User: The target is the Thoeris anti-defense 2-like domain-containing protein from Bacilli.
Target sequence: MNIREAIDIALPKGKAITRKEWQKEERMLWIIPTNTSACMILLSNREPVERKLLLGWQPTAEDLQADDWVTY
Starting antibody Fv, numbered sequentially along each chain: VH: QVQLVQSGAEVKETGESLNISCKVSGNSSTDYYISWVRQMPGNGLEWMGRIYLGNFKINYRPSFQGHVTISADKSTSTAYLQWRSLKASDTAMYYCARSDGSEDPRYINTYDLDIWGQGTMVTVSS VL: EIVMTQSPLTLPVTPGAPASISCRSSQSVLNPVGLHLLDWYLQKPGQSPQLLIYLGFMRLSGVPDRFSGSGSGTDFTLKISRVEAEDVGVYYCMQSVTGNDFGQGTRLEIK

Here is the predicted structure of the unmutated complex.
Amino acid sequence: MNIREAIDIALPKGKAITRKEWQKEERMLWIIPTNTSACMILLSNREPVERKLLLGWQPTAEDLQADDWVTY
Amino acid sequence: QVQLVQSGAEVKETGESLNISCKVSGNSSTDYYISWVRQMPGNGLEWMGRIYLGNFKINYRPSFQGHVTISADKSTSTAYLQWRSLKASDTAMYYCARSDGSEDPRYINTYDLDIWGQGTMVTVSS
Amino acid sequence: EIVMTQSPLTLPVTPGAPASISCRSSQSVLNPVGLHLLDWYLQKPGQSPQLLIYLGFMRLSGVPDRFSGSGSGTDFTLKISRVEAEDVGVYYCMQSVTGNDFGQGTRLEIK
């Protein structure tokens, strides 16, 4: 699905979205959409373990155009 | 790889002092917390407090404040849990755990306990 | 301080069957930025606790996908789709929005 469709599902539930591409390469990245001042939160898996949640995820144009978004 | 190694089991009497340790190895920075968790015999887990290794700021569960002292030594990457005067009710397993967190305002602190020590059994007889 | 109440306290399960553990908090575990600060831990017999699920639903790396977390606000559930012998132990929920508070634990047993 595209990013808008994924956000429409995940945002009301307070859950995450990710790209299938990210999961294949062990990049282990998720995005938690919010309507708060945190905006879009970047979640990396606990590998490497010291920084898991980052405020202010900045999508690339490719990320916005991608069709491989899924909810988590 | 990060590991937390705790000091060995202790058998003590009421009124004695005690200092148990938790050594952190393999962590690339001091930008993390160490929490202490008590498990009394046959009971569940109870968070006691945590210390930030970057500046040694401590947060206690209020019921433990004044009863134990949490401290750390940055040069040895070791956290400590101390009693001045043990009570029989202090008999328990004590775990240390790395608590996720940072003082960098770009990060959100969740305080998940992602890596645990092996535990230190403390037995206090009256 | 938030009271975390788990049910059931003891859960006997036939091997291969599903399991479901409930955790209810006395206050919301939602933080100001919209995250549920709710963890699930497993303590296997004779071992230290280990983190399984964080943010109510996120599996820690290396945790099998038969484990899933769900819920919001004050009501959370841990599910195991097919229980295996290695899943035996005591499961704890924990909130971290204000201090840290564990549930009383749920002992999973093979019957």

Reply: All structures and binding effects here are a model's predictions, presumably reasonable but not measured.

User: What does light-chain leucine 60 to glutamine do?

Reply: Predicted affinity increases. Leu60, in CDR-L2, has no steady target contact, whereas glutamine hydrogen-bonds to target Arg51, so its polar amide probably suits this charged neighbour. This becomes the running best.

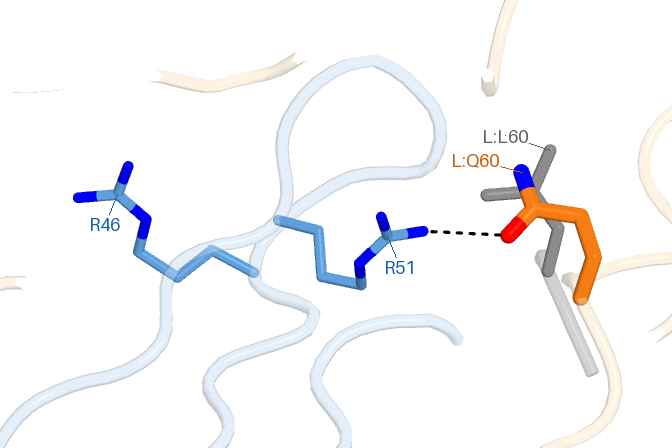
Light-chain leucine 60 to glutamine near target Arg46 and Arg51, with the old side chain gray, the new orange and the target blue. Dashes in these pictures mark polar contacts in a single prediction; some don't hold up in repeat predictions, and the text doesn't count them.

User: And heavy-chain tyrosine 107 to phenylalanine?

Reply: The modelled interaction gets weaker, so tyrosine stays. Either ring at this CDR-H3 position rests against target Lys52 and Leu54. The hydroxyl seems to matter, though the contacts don't show why.

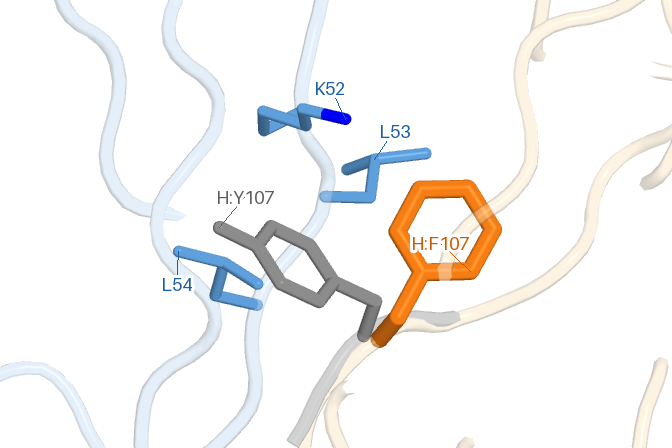
Heavy-chain tyrosine 107 to phenylalanine, with target Lys52 and Leu54.

User: What about heavy-chain proline 105 to phenylalanine and tyrosine 107 to isoleucine, with light-chain phenylalanine 57 to glutamate?

Reply: Predicted binding is greatly reduced, and the step is discarded. Originally, Pro105 grazes target Leu55, Tyr107 covers Lys52 and Leu54, and Phe57 in CDR-L2 lies against Lys15, Ala16 and Tyr72. The variant cannot be placed reliably, so its contacts are unknown.

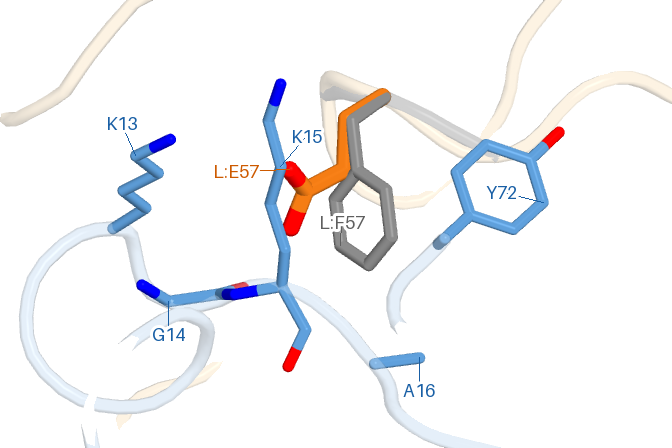
Light-chain phenylalanine 57 to glutamate, overlaid on the earlier pose, with target Lys15, Ala16 and Tyr72.

User: Suppose heavy-chain tyrosine 107 goes to asparagine and light-chain phenylalanine 57 to aspartate?

Reply: Predicted affinity decreases sharply, again without a dependable pose. Small polar side chains probably cannot replace the two rings' broad contact surfaces, though their separate effects are unknown. Both rings stay.

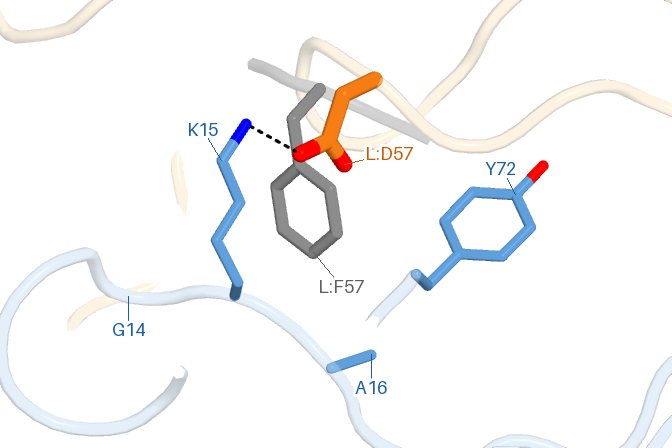
Light-chain phenylalanine 57 to aspartate, with target Lys15, Ala16 and Tyr72.

User: How about heavy-chain aspartate 112 to leucine with light-chain valine 33 to tyrosine?

Reply: The pair is expected to enhance affinity and joins the running best. In CDR-H3, position 112 trades a salt bridge with target Arg51 for a faint touch on Val49. In CDR-L1, Tyr33 loses valine's backbone hydrogen bond to target Thr36 but keeps Ala38 and reaches Leu55, plausibly covering more nonpolar surface. Heavy-chain Ser29 and Asp31 also meet target Glu50, while some packing on Arg51, Lys52 and Leu53 is lost.

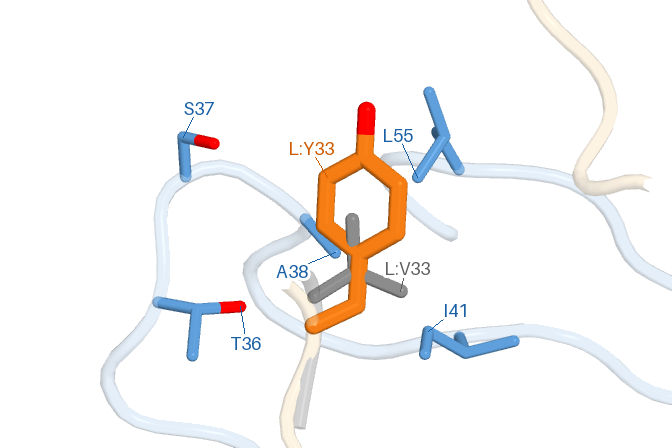
Light-chain valine 33 to tyrosine, with target Thr36, Ala38 and Leu55.

User: What comes of heavy-chain aspartate 31 to isoleucine, with light-chain tyrosine 54 to leucine and phenylalanine 57 to leucine?

Reply: The modelled interaction gets much weaker, so none is kept. Position 31, in CDR-H1, leaves target Glu50, ending a like-charge pairing but also its packing. Framework Tyr54 hydrogen-bonds to target Asn45 and Lys52, which leucine only brushes. Leu57 holds target Tyr72 but loses Lys15 and Ala16. These losses may add up.

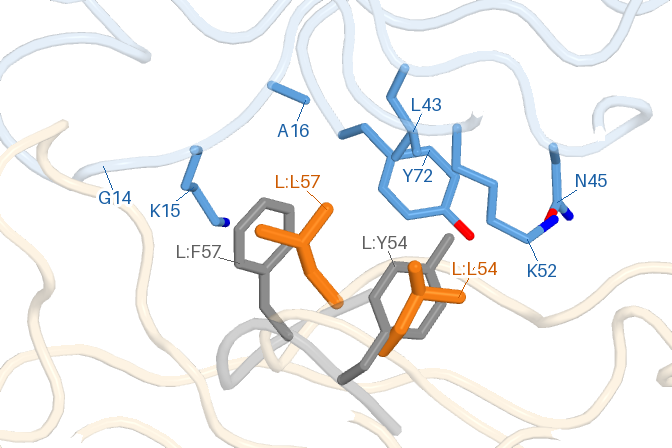
Light-chain tyrosine 54 and phenylalanine 57 to leucine, with target Lys15, Asn45, Lys52 and Tyr72.

User: And heavy-chain aspartate 31 to glycine and threonine 110 to tyrosine, with light-chain phenylalanine 57 to leucine?

Reply: Predicted binding is reduced, and the running best stands. Tyr110 in CDR-H3 presses on target Leu53, which threonine only skims, and heavy-chain Asp100 gains a salt bridge to Lys52. However, Gly31 loses target Glu50, and Leu57 loses Ala16 and a backbone hydrogen bond to Tyr72, perhaps outweighing those gains.

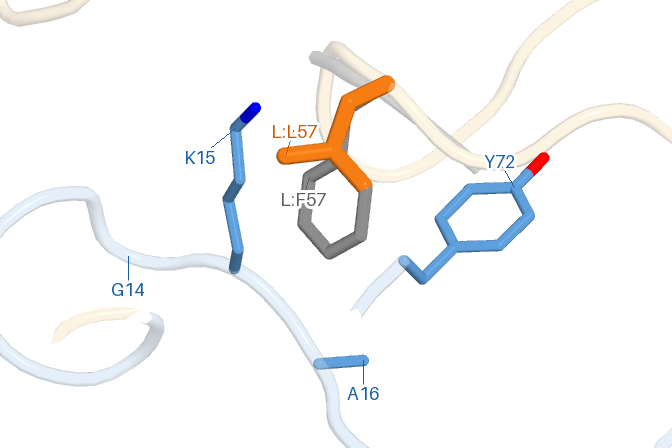
Light-chain phenylalanine 57 to leucine, with target Lys15, Ala16 and Tyr72.

User: What about heavy-chain arginine 98 to glycine with light-chain serine 61 to glutamine?

Reply: These are expected to reduce affinity and are dropped. Glycine removes the CDR-H3 side chain lying against target Val49. Ser61 in CDR-L2 grazes target Asn45, and glutamine adds only glancing contacts with Met28, Arg46 and Glu47, probably too little to compensate.

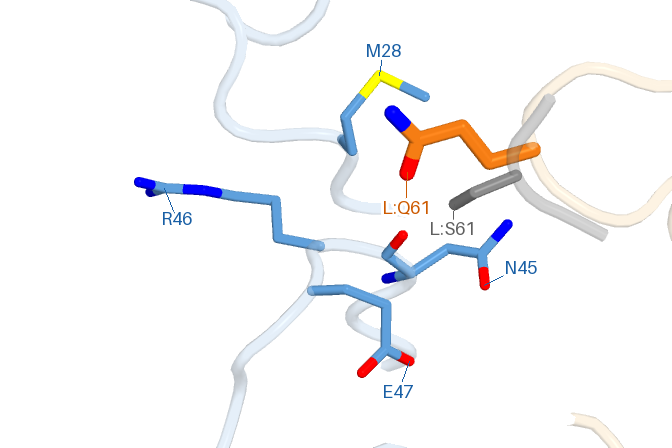
Light-chain serine 61 to glutamine, with target Met28, Asn45, Arg46 and Glu47.

User: What if heavy-chain leucine 112 goes back to aspartate?

Reply: Predicted affinity decreases, so leucine stays. The salt bridge to target Arg51 returns, but heavy-chain Arg98 and Asp100 lose their packing on Val49, as does Asp31 on Glu50. Leucine itself hardly touches the target, so it may help by positioning its neighbours.

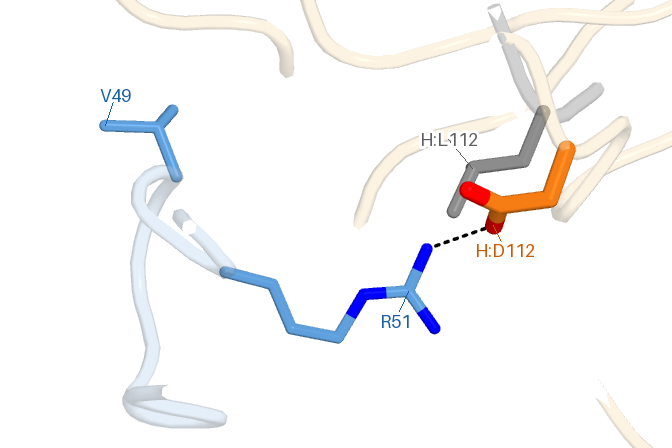
Heavy-chain leucine 112 to aspartate, with target Val49 and Arg51.

User: How do heavy-chain aspartate 100 to proline and threonine 110 to isoleucine fare with light-chain proline 32 to serine?

Reply: Predicted binding is improved, and all three enter the running best. Pro100 keeps aspartate's contact with target Val49 and may stiffen CDR-H3. Ile110 turns a slight touch on target Leu53 into hydrophobic packing. Position 32 in CDR-L1 skims target Thr36 either way, and light-chain Phe57 loses its backbone hydrogen bond to Tyr72.

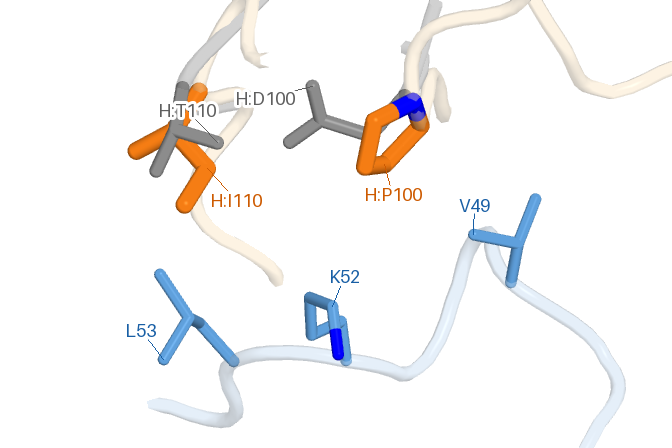
Heavy-chain aspartate 100 to proline and threonine 110 to isoleucine, with target Val49 and Leu53.

User: And heavy-chain tyrosine 107 to arginine with light-chain arginine 59 to asparagine?

Reply: The modelled interaction gets far weaker, and neither is kept. Arg107 retains tyrosine's current contacts, target Arg51 and Leu54, but puts positive charges together, which may repel. Asn59 in CDR-L2 keeps the backbone hydrogen bond to target Tyr72 and adds one to Asn45. Some heavy-chain packing on target Val49 and Glu50 disappears.

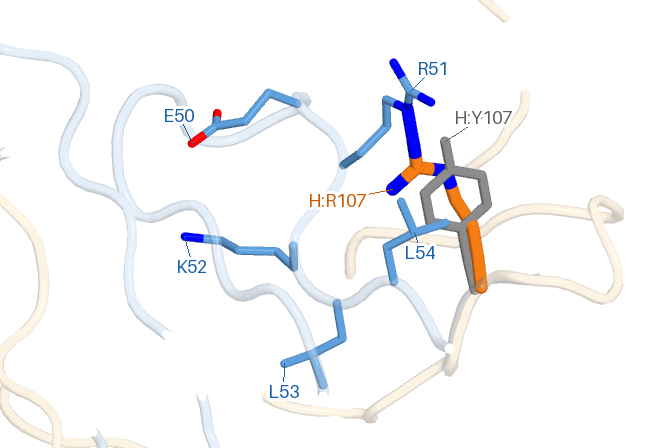
Heavy-chain tyrosine 107 to arginine, with target Arg51 and Leu54.

User: What does heavy-chain glycine 101 to serine do?

Reply: It is expected to reduce affinity greatly, so glycine stays. Only a faint contact with target Glu50 is lost, too little to explain this. CDR-H3 may need a backbone shape here that glycine adopts most easily.

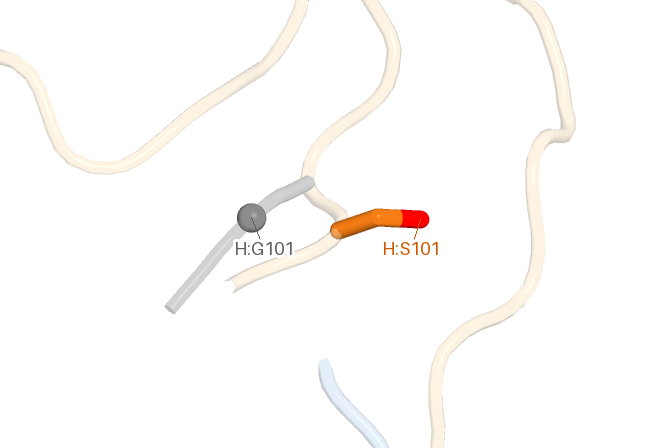
Heavy-chain glycine 101 to serine, with no target residue close enough to draw.

User: Suppose heavy-chain isoleucine 110 returns to threonine?

Reply: Predicted affinity decreases, and isoleucine is retained. Both contact target Leu53, and light-chain Phe57 even regains its bond to Tyr72. Isoleucine's larger, wholly nonpolar side chain probably suits a leucine partner better.

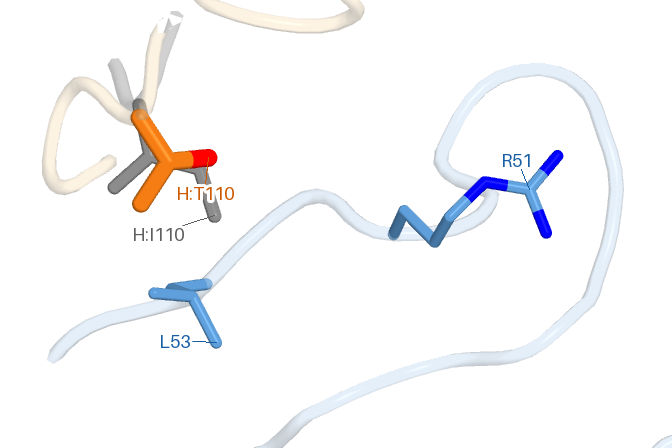
Heavy-chain isoleucine 110 to threonine, with target Arg51 and Leu53.

User: What about heavy-chain serine 29 to lysine, with light-chain tyrosine 54 to phenylalanine and arginine 59 to phenylalanine?

Reply: Predicted binding is markedly reduced, so the step is set aside. Lysine loses serine's hydrogen bond from CDR-H1 to target Glu50 without forming a salt bridge. Position 54 moves from target Lys52 to Leu43. Phe59 adds packing on target Tyr72 and a backbone bond to Asn45, but heavy-chain Asp31 and Pro100 lose Glu50 and Val49. No single substitution can be blamed.

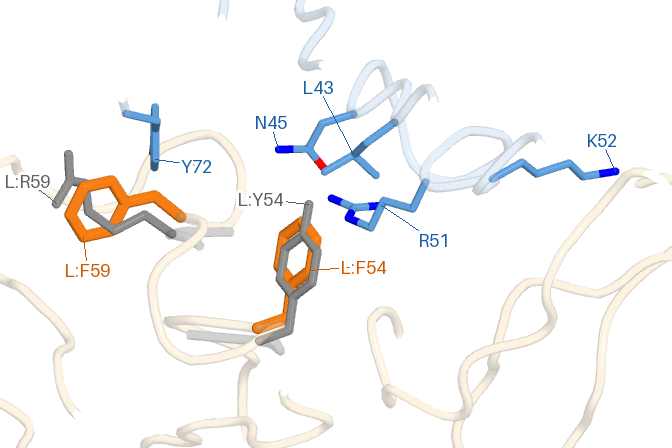
Light-chain tyrosine 54 and arginine 59 to phenylalanine, with target Leu43, Lys52 and Tyr72.

User: And heavy-chain serine 102 to glycine?

Reply: Predicted binding is essentially unchanged, and the running best keeps serine. Glycine gives up this CDR-H3 residue's contact with target Glu50, which apparently contributes little.

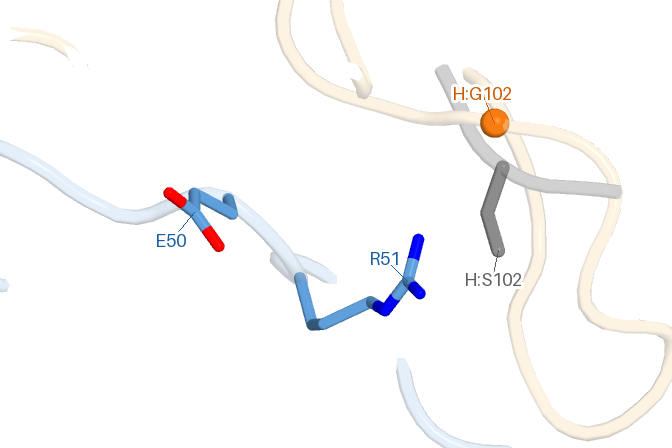
Heavy-chain serine 102 to glycine, with target Glu50 and Arg51.

User: How about heavy-chain glycine 101 to alanine, with light-chain serine 32 to asparagine and tyrosine 54 to serine?

Reply: The modelled interaction gets weaker, so none carries forward. Ala101 loses glycine's touch on target Glu50, Asn32 still only grazes Thr36, and Ser54 exchanges packing on Lys52 for a hydrogen bond to Arg51. The antibody shifts and heavy-chain Pro100 leaves target Val49. This fits a preference for glycine at 101 without isolating it.

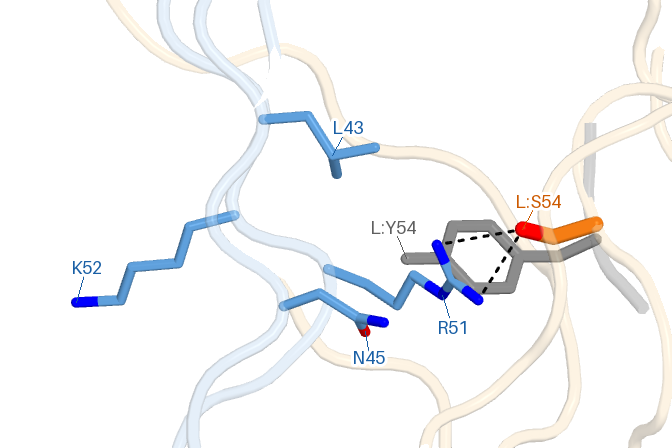
Light-chain tyrosine 54 to serine, with target Arg51 and Lys52.

User: What happens with heavy-chain tyrosine 107 to glutamate, plus light-chain tyrosine 54 to leucine and phenylalanine 57 to methionine?

Reply: Predicted affinity decreases steeply, leaving the running best in place. Glu107 keeps target Leu54 and swaps packing on Arg51 for a salt bridge to Lys52. Light-chain Leu54 moves from target Lys52 to Arg51, and Met57 slides toward Gly14, losing Ala16 and Tyr72. The pose shifts, and the salt bridge seemingly cannot make up for the missing rings.

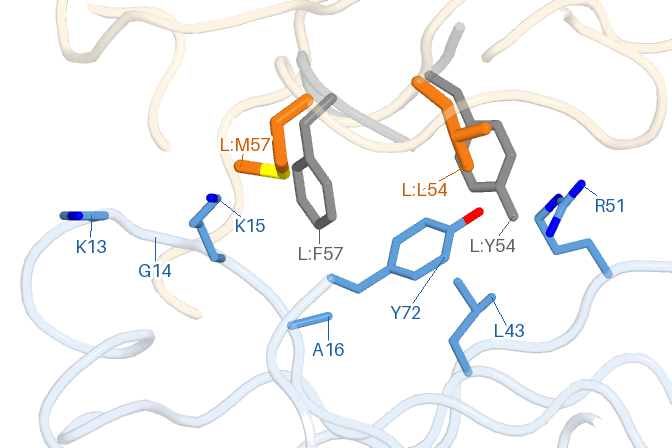
Light-chain tyrosine 54 to leucine and phenylalanine 57 to methionine, with target Gly14, Lys15, Arg51 and Tyr72.

User: Which design is best overall?

Reply: The one combining heavy-chain Pro100, Ile110 and Leu112 with light-chain Ser32, Tyr33 and Gln60. Its predicted binding is greatly improved over the start, with moderate confidence in the interface.
Final sequence: VH: QVQLVQSGAEVKETGESLNISCKVSGNSSTDYYISWVRQMPGNGLEWMGRIYLGNFKINYRPSFQGHVTISADKSTSTAYLQWRSLKASDTAMYYCARSPGSEDPRYINIYLLDIWGQGTMVTVSS VL: EIVMTQSPLTLPVTPGAPASISCRSSQSVLNSYGLHLLDWYLQKPGQSPQLLIYLGFMRQSGVPDRFSGSGSGTDFTLKISRVEAEDVGVYYCMQSVTGNDFGQGTRLEIK

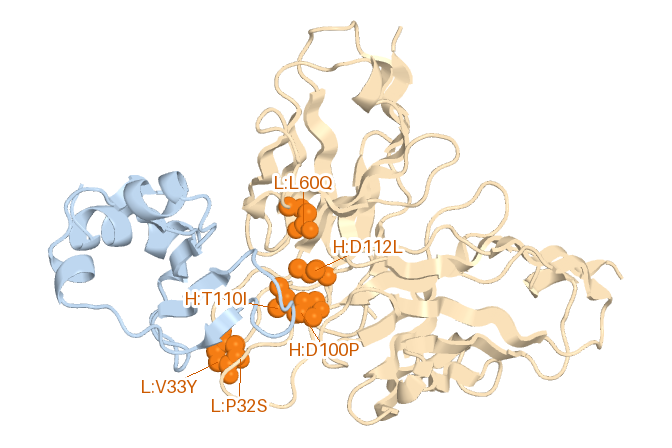
The final complex, with the target pale blue, the antibody pale orange and substituted side chains as orange spheres.

User: So what does this target want from a binder?

Reply: The predictions favor hydrophobic and aromatic cover over its strands. Heavy-chain Arg106 and Ile108 form backbone hydrogen bonds with target Leu55 and Leu53, and Ile108 packs against both and Ile41. Light-chain Leu35 covers target Ile32 and Ile41, while Met58 covers Trp30, Leu43 and Tyr72. These binder residues are never varied, so their importance is inferred.

Single substitutions support heavy-chain tyrosine at 107 over target Leu54, isoleucine at 110 against Leu53, leucine at 112 and glycine at 101. They also support glutamine at light-chain 60, although its bond to target Arg51 is absent from the final model. Grouped substitutions suggest, less firmly, light-chain rings at 33 by target Ala38 and Leu55, at 57 by Lys15, Ala16 and Tyr72, and tyrosine at 54 by Lys52.

The predictions disfavor replacing those aromatic residues, adding a side chain at heavy-chain 101, or trading packing around target Val49 and Glu50 for a salt bridge to Arg51.